Scientist: The target is the regulator protein of competence-specific genes: MDNAAIEEMFETLGPITIRRMFGGKGIYCDGVILAVEVNGEILLKGDAETAPALEEAGARQWAYDGKGKPVKMPYWSIPDSAYDDPDEMARWVKLAYTAALRAKK

The starting design is this nanobody: EVQLVESGGRLVRTGGSLRLSCAASGFKRPILYMGWFRQAPGKEREVVAAIWSSGGMTWHADSVKGRFTISRDNAKNTVYLQMNSLKPEDTAVYYCAAMRFNSDRDRFETYWGQGTQVTVSS

Co-folded model of the target and the binder:
Amino acid sequence: MDNAAIEEMFETLGPITIRRMFGGKGIYCDGVILAVEVNGEILLKGDAETAPALEEAGARQWAYDGKGKPVKMPYWSIPDSAYDDPDEMARWVKLAYTAALRAKK
Amino acid sequence: EVQLVESGGRLVRTGGSLRLSCAASGFKRPILYMGWFRQAPGKEREVVAAIWSSGGMTWHADSVKGRFTISRDNAKNTVYLQMNSLKPEDTAVYYCAAMRFNSDRDRFETYWGQGTQVTVSS
Repeated sequence: MDNAAIEEMFETLGPITIRRMFGGKGIYCDGVILAVEVNGEILLKGDAETAPALEEAGARQWAYDGKGKPVKMPYWSIPDSAYDDPDEMARWVKLAYTAALRAKK
Repeated sequence: EVQLVESGGRLVRTGGSLRLSCAASGFKRPILYMGWFRQAPGKEREVVAAIWSSGGMTWHADSVKGRFTISRDNAKNTVYLQMNSLKPEDTAVYYCAAMRFNSDRDRFETYWGQGTQVTVSS
């Protein structure tokens, strides 16, 4: 996904910074990472407060295989419905930023 | 503790081939990515290729697609970069890198090797 599309997706947060991370990207607001782009997919920062709503909406938590055990990452896919609904997208993006701020503290 | 050791950089002619190796040791937690970066004199370090620790999915920069192939040997915890059809523009120090997620600190951490010089002559 190109940077202009990412900036549009996250525009409700105001200015963001996009940094390359190997073959993916990190998405930052006010110096805090709130999302990653991996293999063309955006994954949103989540935590115990936001994960139930994300999963109820169909989001999947990112995990990678580490020596026979999955390593669960604090990132979830964006519910498919949000891609057709800019107001829904803005709500998920704001929740991701809130989760990112809690993680920083 | 954590070490990434590159090998295989040397002088080759335009159109030649090289294979770089990176041996990883001292990792007590799973690695998310391994990959290769390069830095030419006076230029910023750029990502060349990356490979996921699970599933074997790879990524290559457009400038090297079709010429370079990243691969790994999980039994040896080693990552390779096969470099074919080399051009003078590929001349750089090539760095192995690994990234993991530190759940205790809630951050991505990147580890670097010392670099290996690749020089492509006309």

How does it sit?

Colleague: All the structures and outcomes here are computed, not measured. Numbering runs sequentially along each chain, with no antibody scheme. The target's loop residue F22 lies among binder Y33, F37, V47, A50, A97, M99 and T110. In the binder's CDR3, F108 rests against target M21, I33, V36, M73 and Y75, while D106 forms a salt bridge with target K45. CDR1 lies along target W62 and Y64, and CDR2 reaches target R20, V38 and N39.

Scientist: Is L32→P/F108→Y predicted to be a stronger binder?

Colleague: No, far weaker. Binder L32 normally touches target W62 and Y64, and binder F108 occupies a hydrophobic patch. The mutant has no reliable placement. Proline may distort CDR1, or the tyrosine hydroxyl may be costly to bury. The starting sequence remains the working design.

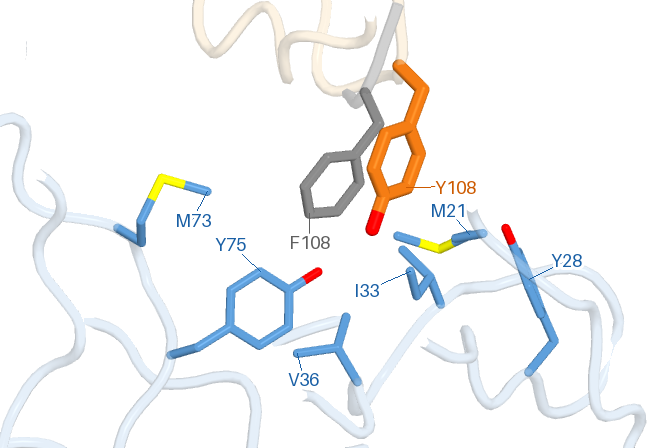
F108→Y overlaid on the earlier pose, with the old side chain gray, the new one orange, and target M21, Y28, I33, V36, M73 and Y75 blue. Each close-up shows one of several predicted models, with close polar atoms joined by dashes; a bond that most other predictions lack is treated as absent in the text.

Scientist: Suppose I say M57→N/D104→V is predicted to bind better. Do you agree?

Colleague: I agree, it is expected to bind better, and it becomes the working design. Binder position 57, in CDR2, touches target N39 before and after, and a small amide may suit that polar neighbour. Binder 104 has no consistent contact either way, so the contacts don't settle which change helps.

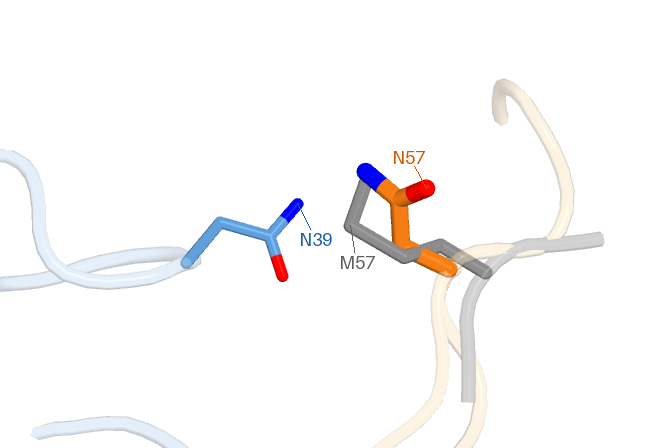
M57→N beside target N39.

Scientist: Would M99→V/D106→W hurt predicted binding?

Colleague: Yes, it's predicted to hurt badly. Binder M99 lies against target M21 and F22, and binder D106 pairs with target K45. The new contacts are uncertain, but valine has less reach and tryptophan cannot form a salt bridge, so either could be responsible.

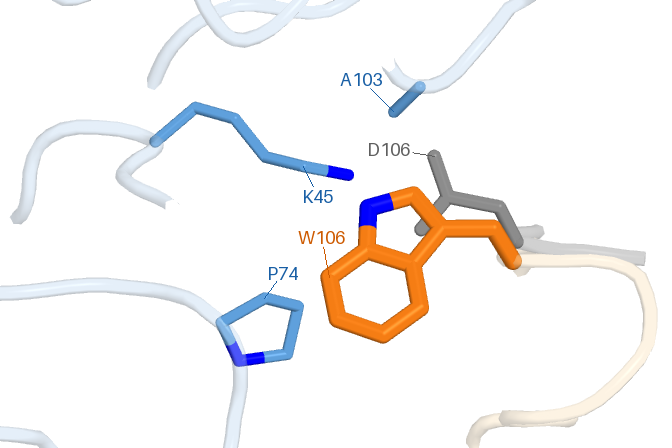
D106→W on the earlier pose, near target K45, P74 and A103.

Scientist: Is L32→I/F108→Y modelled as a stronger binder?

Colleague: No, as a much weaker one, with no dependable pose. Binder L32 touches target W62 in the working design, and isoleucine is a milder replacement than proline. That casts suspicion on putting tyrosine at binder 108, in the hydrophobic patch, though neither mutant isolates it.

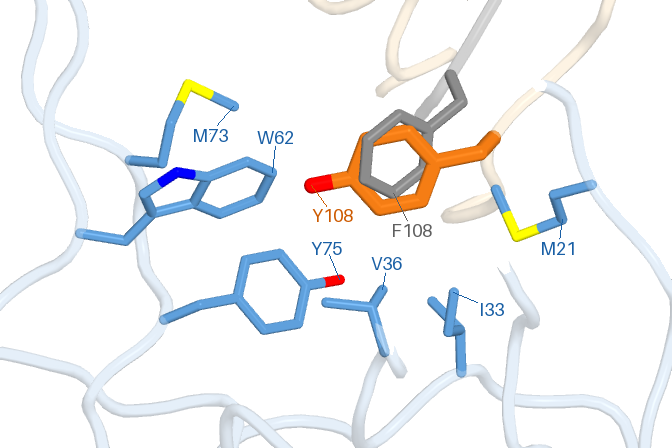
F108→Y among target M21, I33, V36, W62, M73 and Y75.

Scientist: Agree or disagree: S54→T/F108→I improves predicted binding?

Colleague: Disagree; it is computed to bind far worse. Binder S54 touches target Y64, and threonine adds a methyl there. Isoleucine keeps binder 108 hydrophobic but removes its flat ring. Shape may matter in that patch, although the mutant can't be placed well enough to tell.

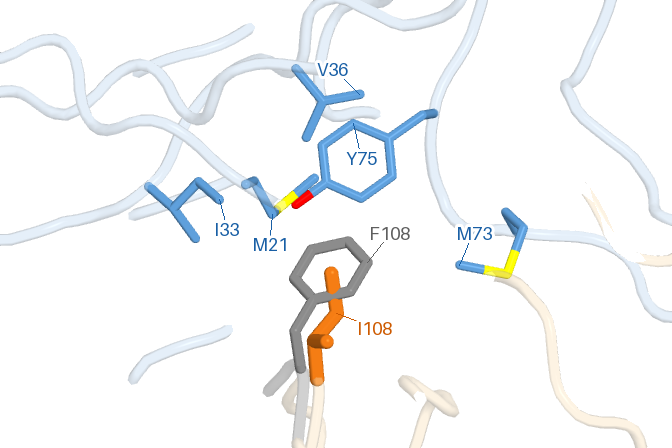
F108→I on the earlier pose, among target M21, I33, V36, M73 and Y75.

Scientist: Would S54→D/W59→E be expected to hurt?

Colleague: Yes, the predicted loss is large. Binder 54 leaves target Y64 and only grazes target D65, a like charge. Binder 59 trades packing against target R20 and G23 for contact with target N39, including a hydrogen bond to its backbone. Binder V47 and T110 also lose target F22. The new bond apparently cannot repay the lost packing.

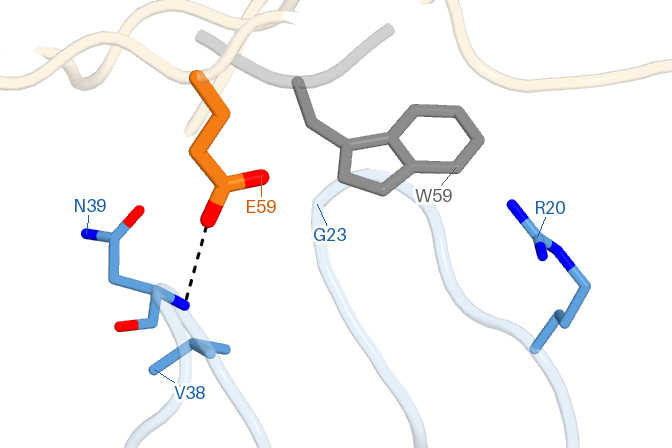
W59→E with target R20, G23, V38 and N39.

Scientist: Does S53→K/F108→M give a stronger binder in the predictions?

Colleague: No, a far weaker one, without a trustworthy pose. Binder S53 only brushes target Y64, and lysine adds length and charge there. Flexible methionine at binder 108 may fill the hydrophobic patch less well than a rigid ring, but the effects can't be separated.

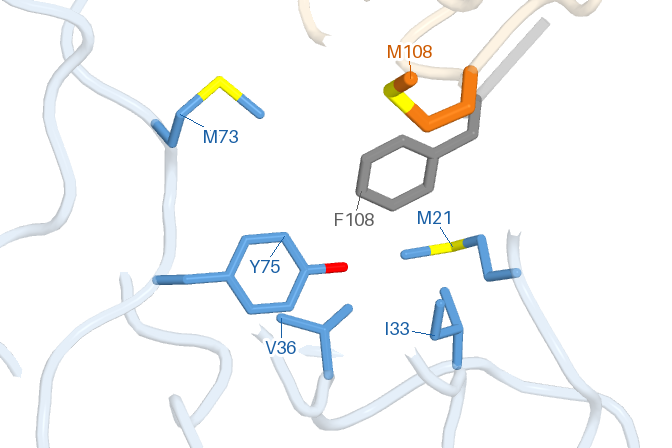
F108→M on the earlier pose, among target M21, I33, V36, M73 and Y75.

Scientist: Say S53→I/M99→Q is predicted to beat the working design. Agreed?

Colleague: No, it is expected to bind much worse. Binder 53 loses its faint contact with target Y64. Binder Q99 keeps target F22 but loses M21, and among other shifts, binder F108 loses target I33. A polar amide probably suits these nonpolar surroundings poorly, though the other change may contribute.

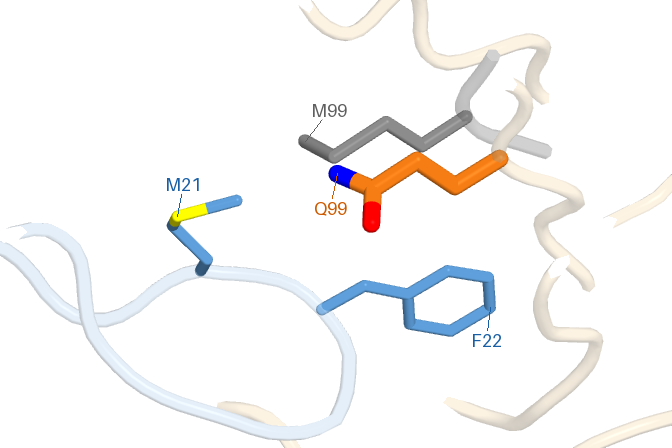
M99→Q beside target M21 and F22.

Scientist: Would P30→M/S54→Y weaken the modelled binding?

Colleague: Yes, it's predicted to weaken it greatly. Binder P30 rests on target V71, whereas methionine just skims target Y64. Binder 54 moves from target Y64 to D65 and G66, and binder N57 loses target N39. Losing proline's rigidity or adding tyrosine's bulk may displace these loops.

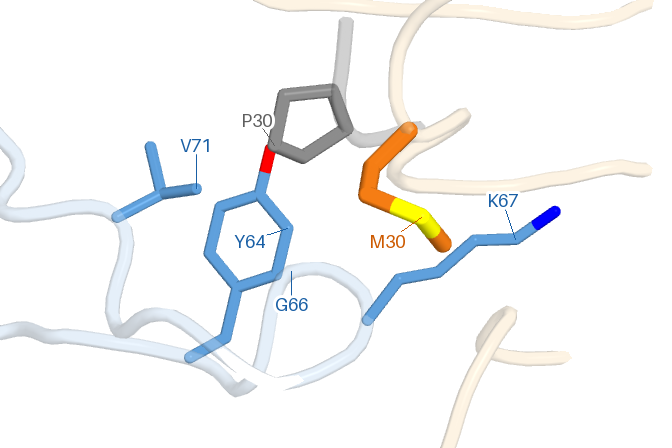
P30→M with target Y64, G66, K67 and V71.

Scientist: Is M99→L/S103→P predicted to be stronger?

Colleague: Yes, stronger, and both changes enter the working design. Leucine at binder 99 keeps target M21 and F22, while binder 103 has no steady contact before or after. Binder Y33 gains target G23 and a hydrogen bond to the backbone of target G24, and binder W52 shifts from target G23 to W62. Leucine may fit more snugly, or proline may stiffen CDR3.

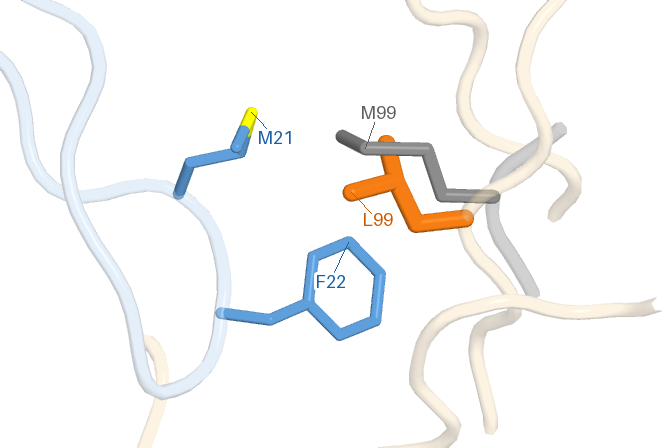
M99→L beside target M21 and F22.

Scientist: Take the claim that L32→Q/L99→I is a better predicted binder. Do you agree?

Colleague: I disagree; it is modelled as far worse and has no clear placement. Glutamine makes binder 32 polar where leucine meets the target's W62 and Y64 rings. Isoleucine at binder 99, like valine earlier, branches next to the backbone and may fit target M21 and F22 poorly.

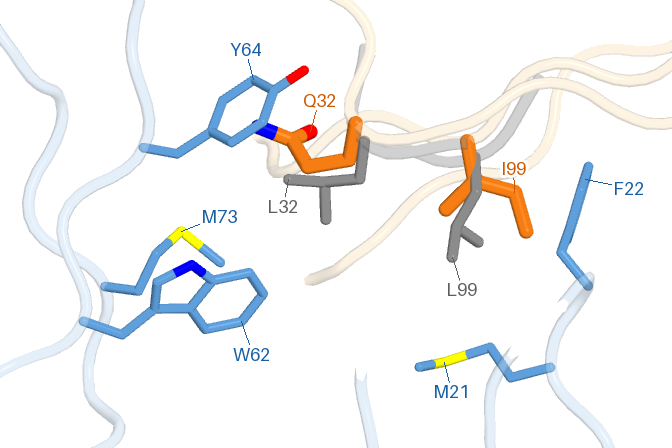
L32→Q/L99→I on the earlier pose, with target M21, F22, W62, Y64 and M73.

Scientist: Would Y33→R/R105→L hurt in the predictions?

Colleague: Yes, severely. Binder R33 still touches target F22 and hydrogen-bonds to its backbone, but gives up tyrosine's contacts with target G23 and G24. Binder V47 and W59 lose target R20, and binder L99 loses target M21. Binder 105 has no stable contact in either form, so the long, positive arginine is the likelier cause, though unproven.

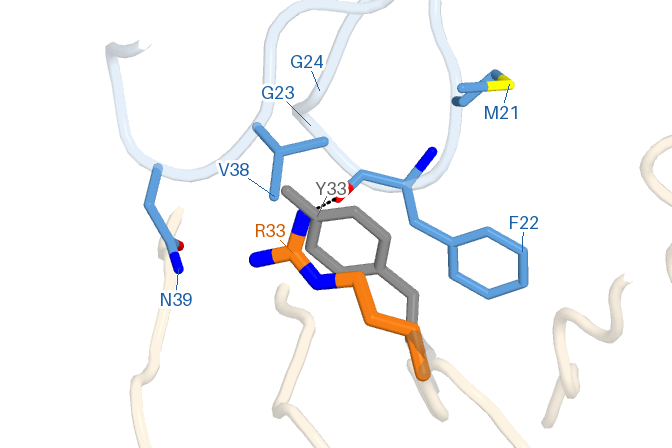
Y33→R near target M21, F22, G23 and G24.

Scientist: Is I31→L/D106→E expected to bind more strongly?

Colleague: No, far more weakly. Binder I31 makes a backbone hydrogen bond to target Y64, and binder D106 pairs with target K45. The mutant's arrangement is unresolved, so contacts can't explain the drop. Both changes preserve chemical character, which suggests that branching or length matters at one or both sites.

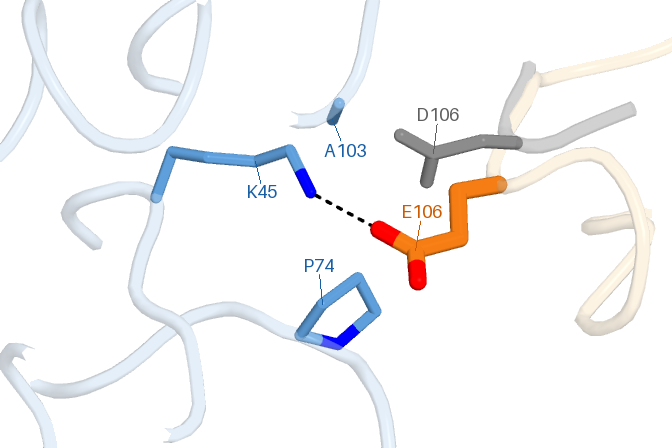
D106→E near target K45, P74 and A103.

Scientist: Agree or disagree: Y33→M/N57→Y is modelled as a better binder?

Colleague: Disagree; it is predicted to bind worse. Binder M33 retains target F22 but loses G23 and the hydrogen bond to G24. Binder Y57 touches target N39 without the hydrogen bond that asparagine makes in the working design. Losing either polar interaction could account for it.

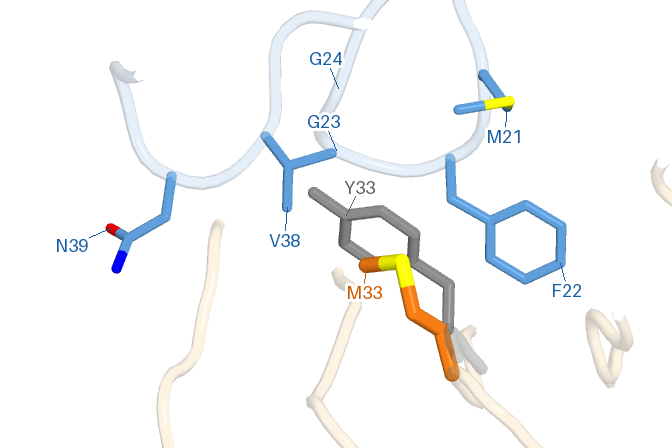
Y33→M near target M21, F22, G23 and G24.

Scientist: Would G35→L/S53→N harm predicted binding?

Colleague: Yes, it's expected to do a lot of harm. Binder G35 barely reaches target F22, and binder S53 is similarly marginal at target Y64. No convincing pose emerges, but leucine in place of glycine may crowd the space that the target's F22 needs.

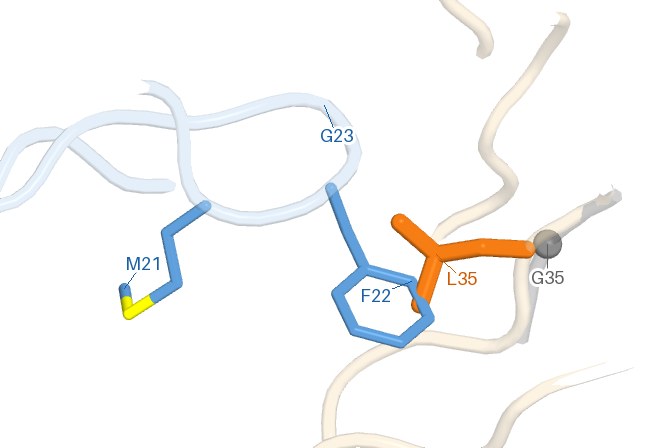
G35→L on the earlier pose, beside target M21, F22 and G23.

Scientist: Is P30→K/A98→L computed to be stronger?

Colleague: No, much weaker, and its position on the target is uncertain. Binder P30 lies against target Y64, G66 and V71, while binder A98 only grazes target F22. As with methionine earlier, losing proline may loosen CDR1, or leucine's bulk may disturb the base of CDR3.

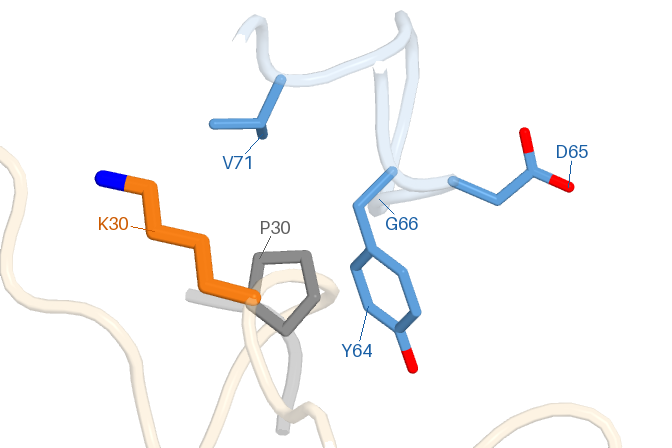
P30→K on the earlier pose, with target Y64, D65, G66 and V71.

Scientist: Suppose Y33→E/W52→L is predicted to bind better than the working design. Do you agree?

Colleague: I agree, predicted binding improves, and both changes are kept. Binder E33 still packs against target F22, and it hydrogen-bonds to the backbone of target G23 instead of G24. Binder L52 keeps target V38 but gives up tryptophan's contacts with target N39, W62 and Y64. The carboxylate may suit the glycine loop's backbone, or leucine may ease crowding. The contacts alone don't explain the gain.

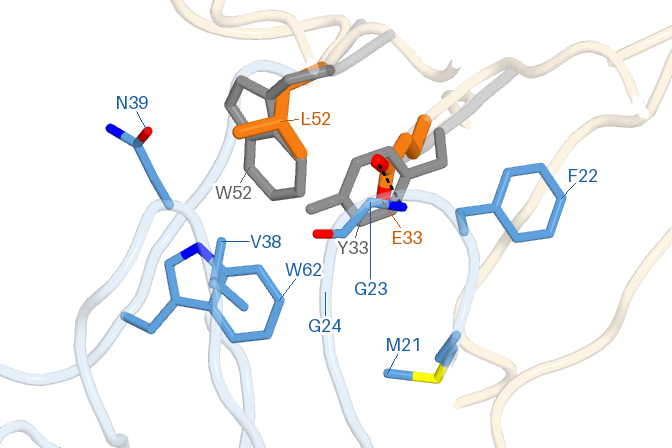
Y33→E/W52→L with target F22, G23, G24, V38, N39 and W62.

Scientist: Which design is best overall?

Colleague: The one carrying Y33→E/W52→L/M57→N/M99→L/S103→P/D104→V, which is predicted to bind far better than the start, with a confidently modelled interface. Its sequence is: EVQLVESGGRLVRTGGSLRLSCAASGFKRPILEMGWFRQAPGKEREVVAAILSSGGNTWHADSVKGRFTISRDNAKNTVYLQMNSLKPEDTAVYYCAALRFNPVRDRFETYWGQGTQVTVSS

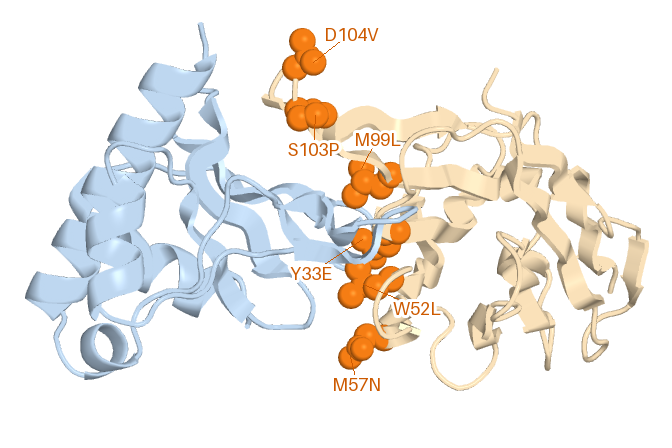
The whole final complex, with the target pale blue, the binder pale orange, and side chains that differ from the start as orange spheres.

Scientist: So what does this target want from a binder?

Colleague: The predictions favor a largely nonpolar cradle for target F22, built from binder F37, V47, A50, A97, L99 and T110, with glycine left at 35. They favor phenylalanine at binder 108 for the hydrophobic patch, aspartate at 106 for target K45, and tryptophan at 59 against target R20. In CDR1, P30 and L32 suit the surface around target W62 and Y64. Polar groups fit where they have partners, with binder E33 at the target's G23 backbone and binder N57 at target N39. Alongside E33, leucine is enough at binder 52.

They argue against bulk near the cradle, polar or beta-branched residues at binder 99, arginine at 33, and even similar-looking substitutes at 106 or 108. Since the changes all come in pairs, each preference at a single position remains an inference.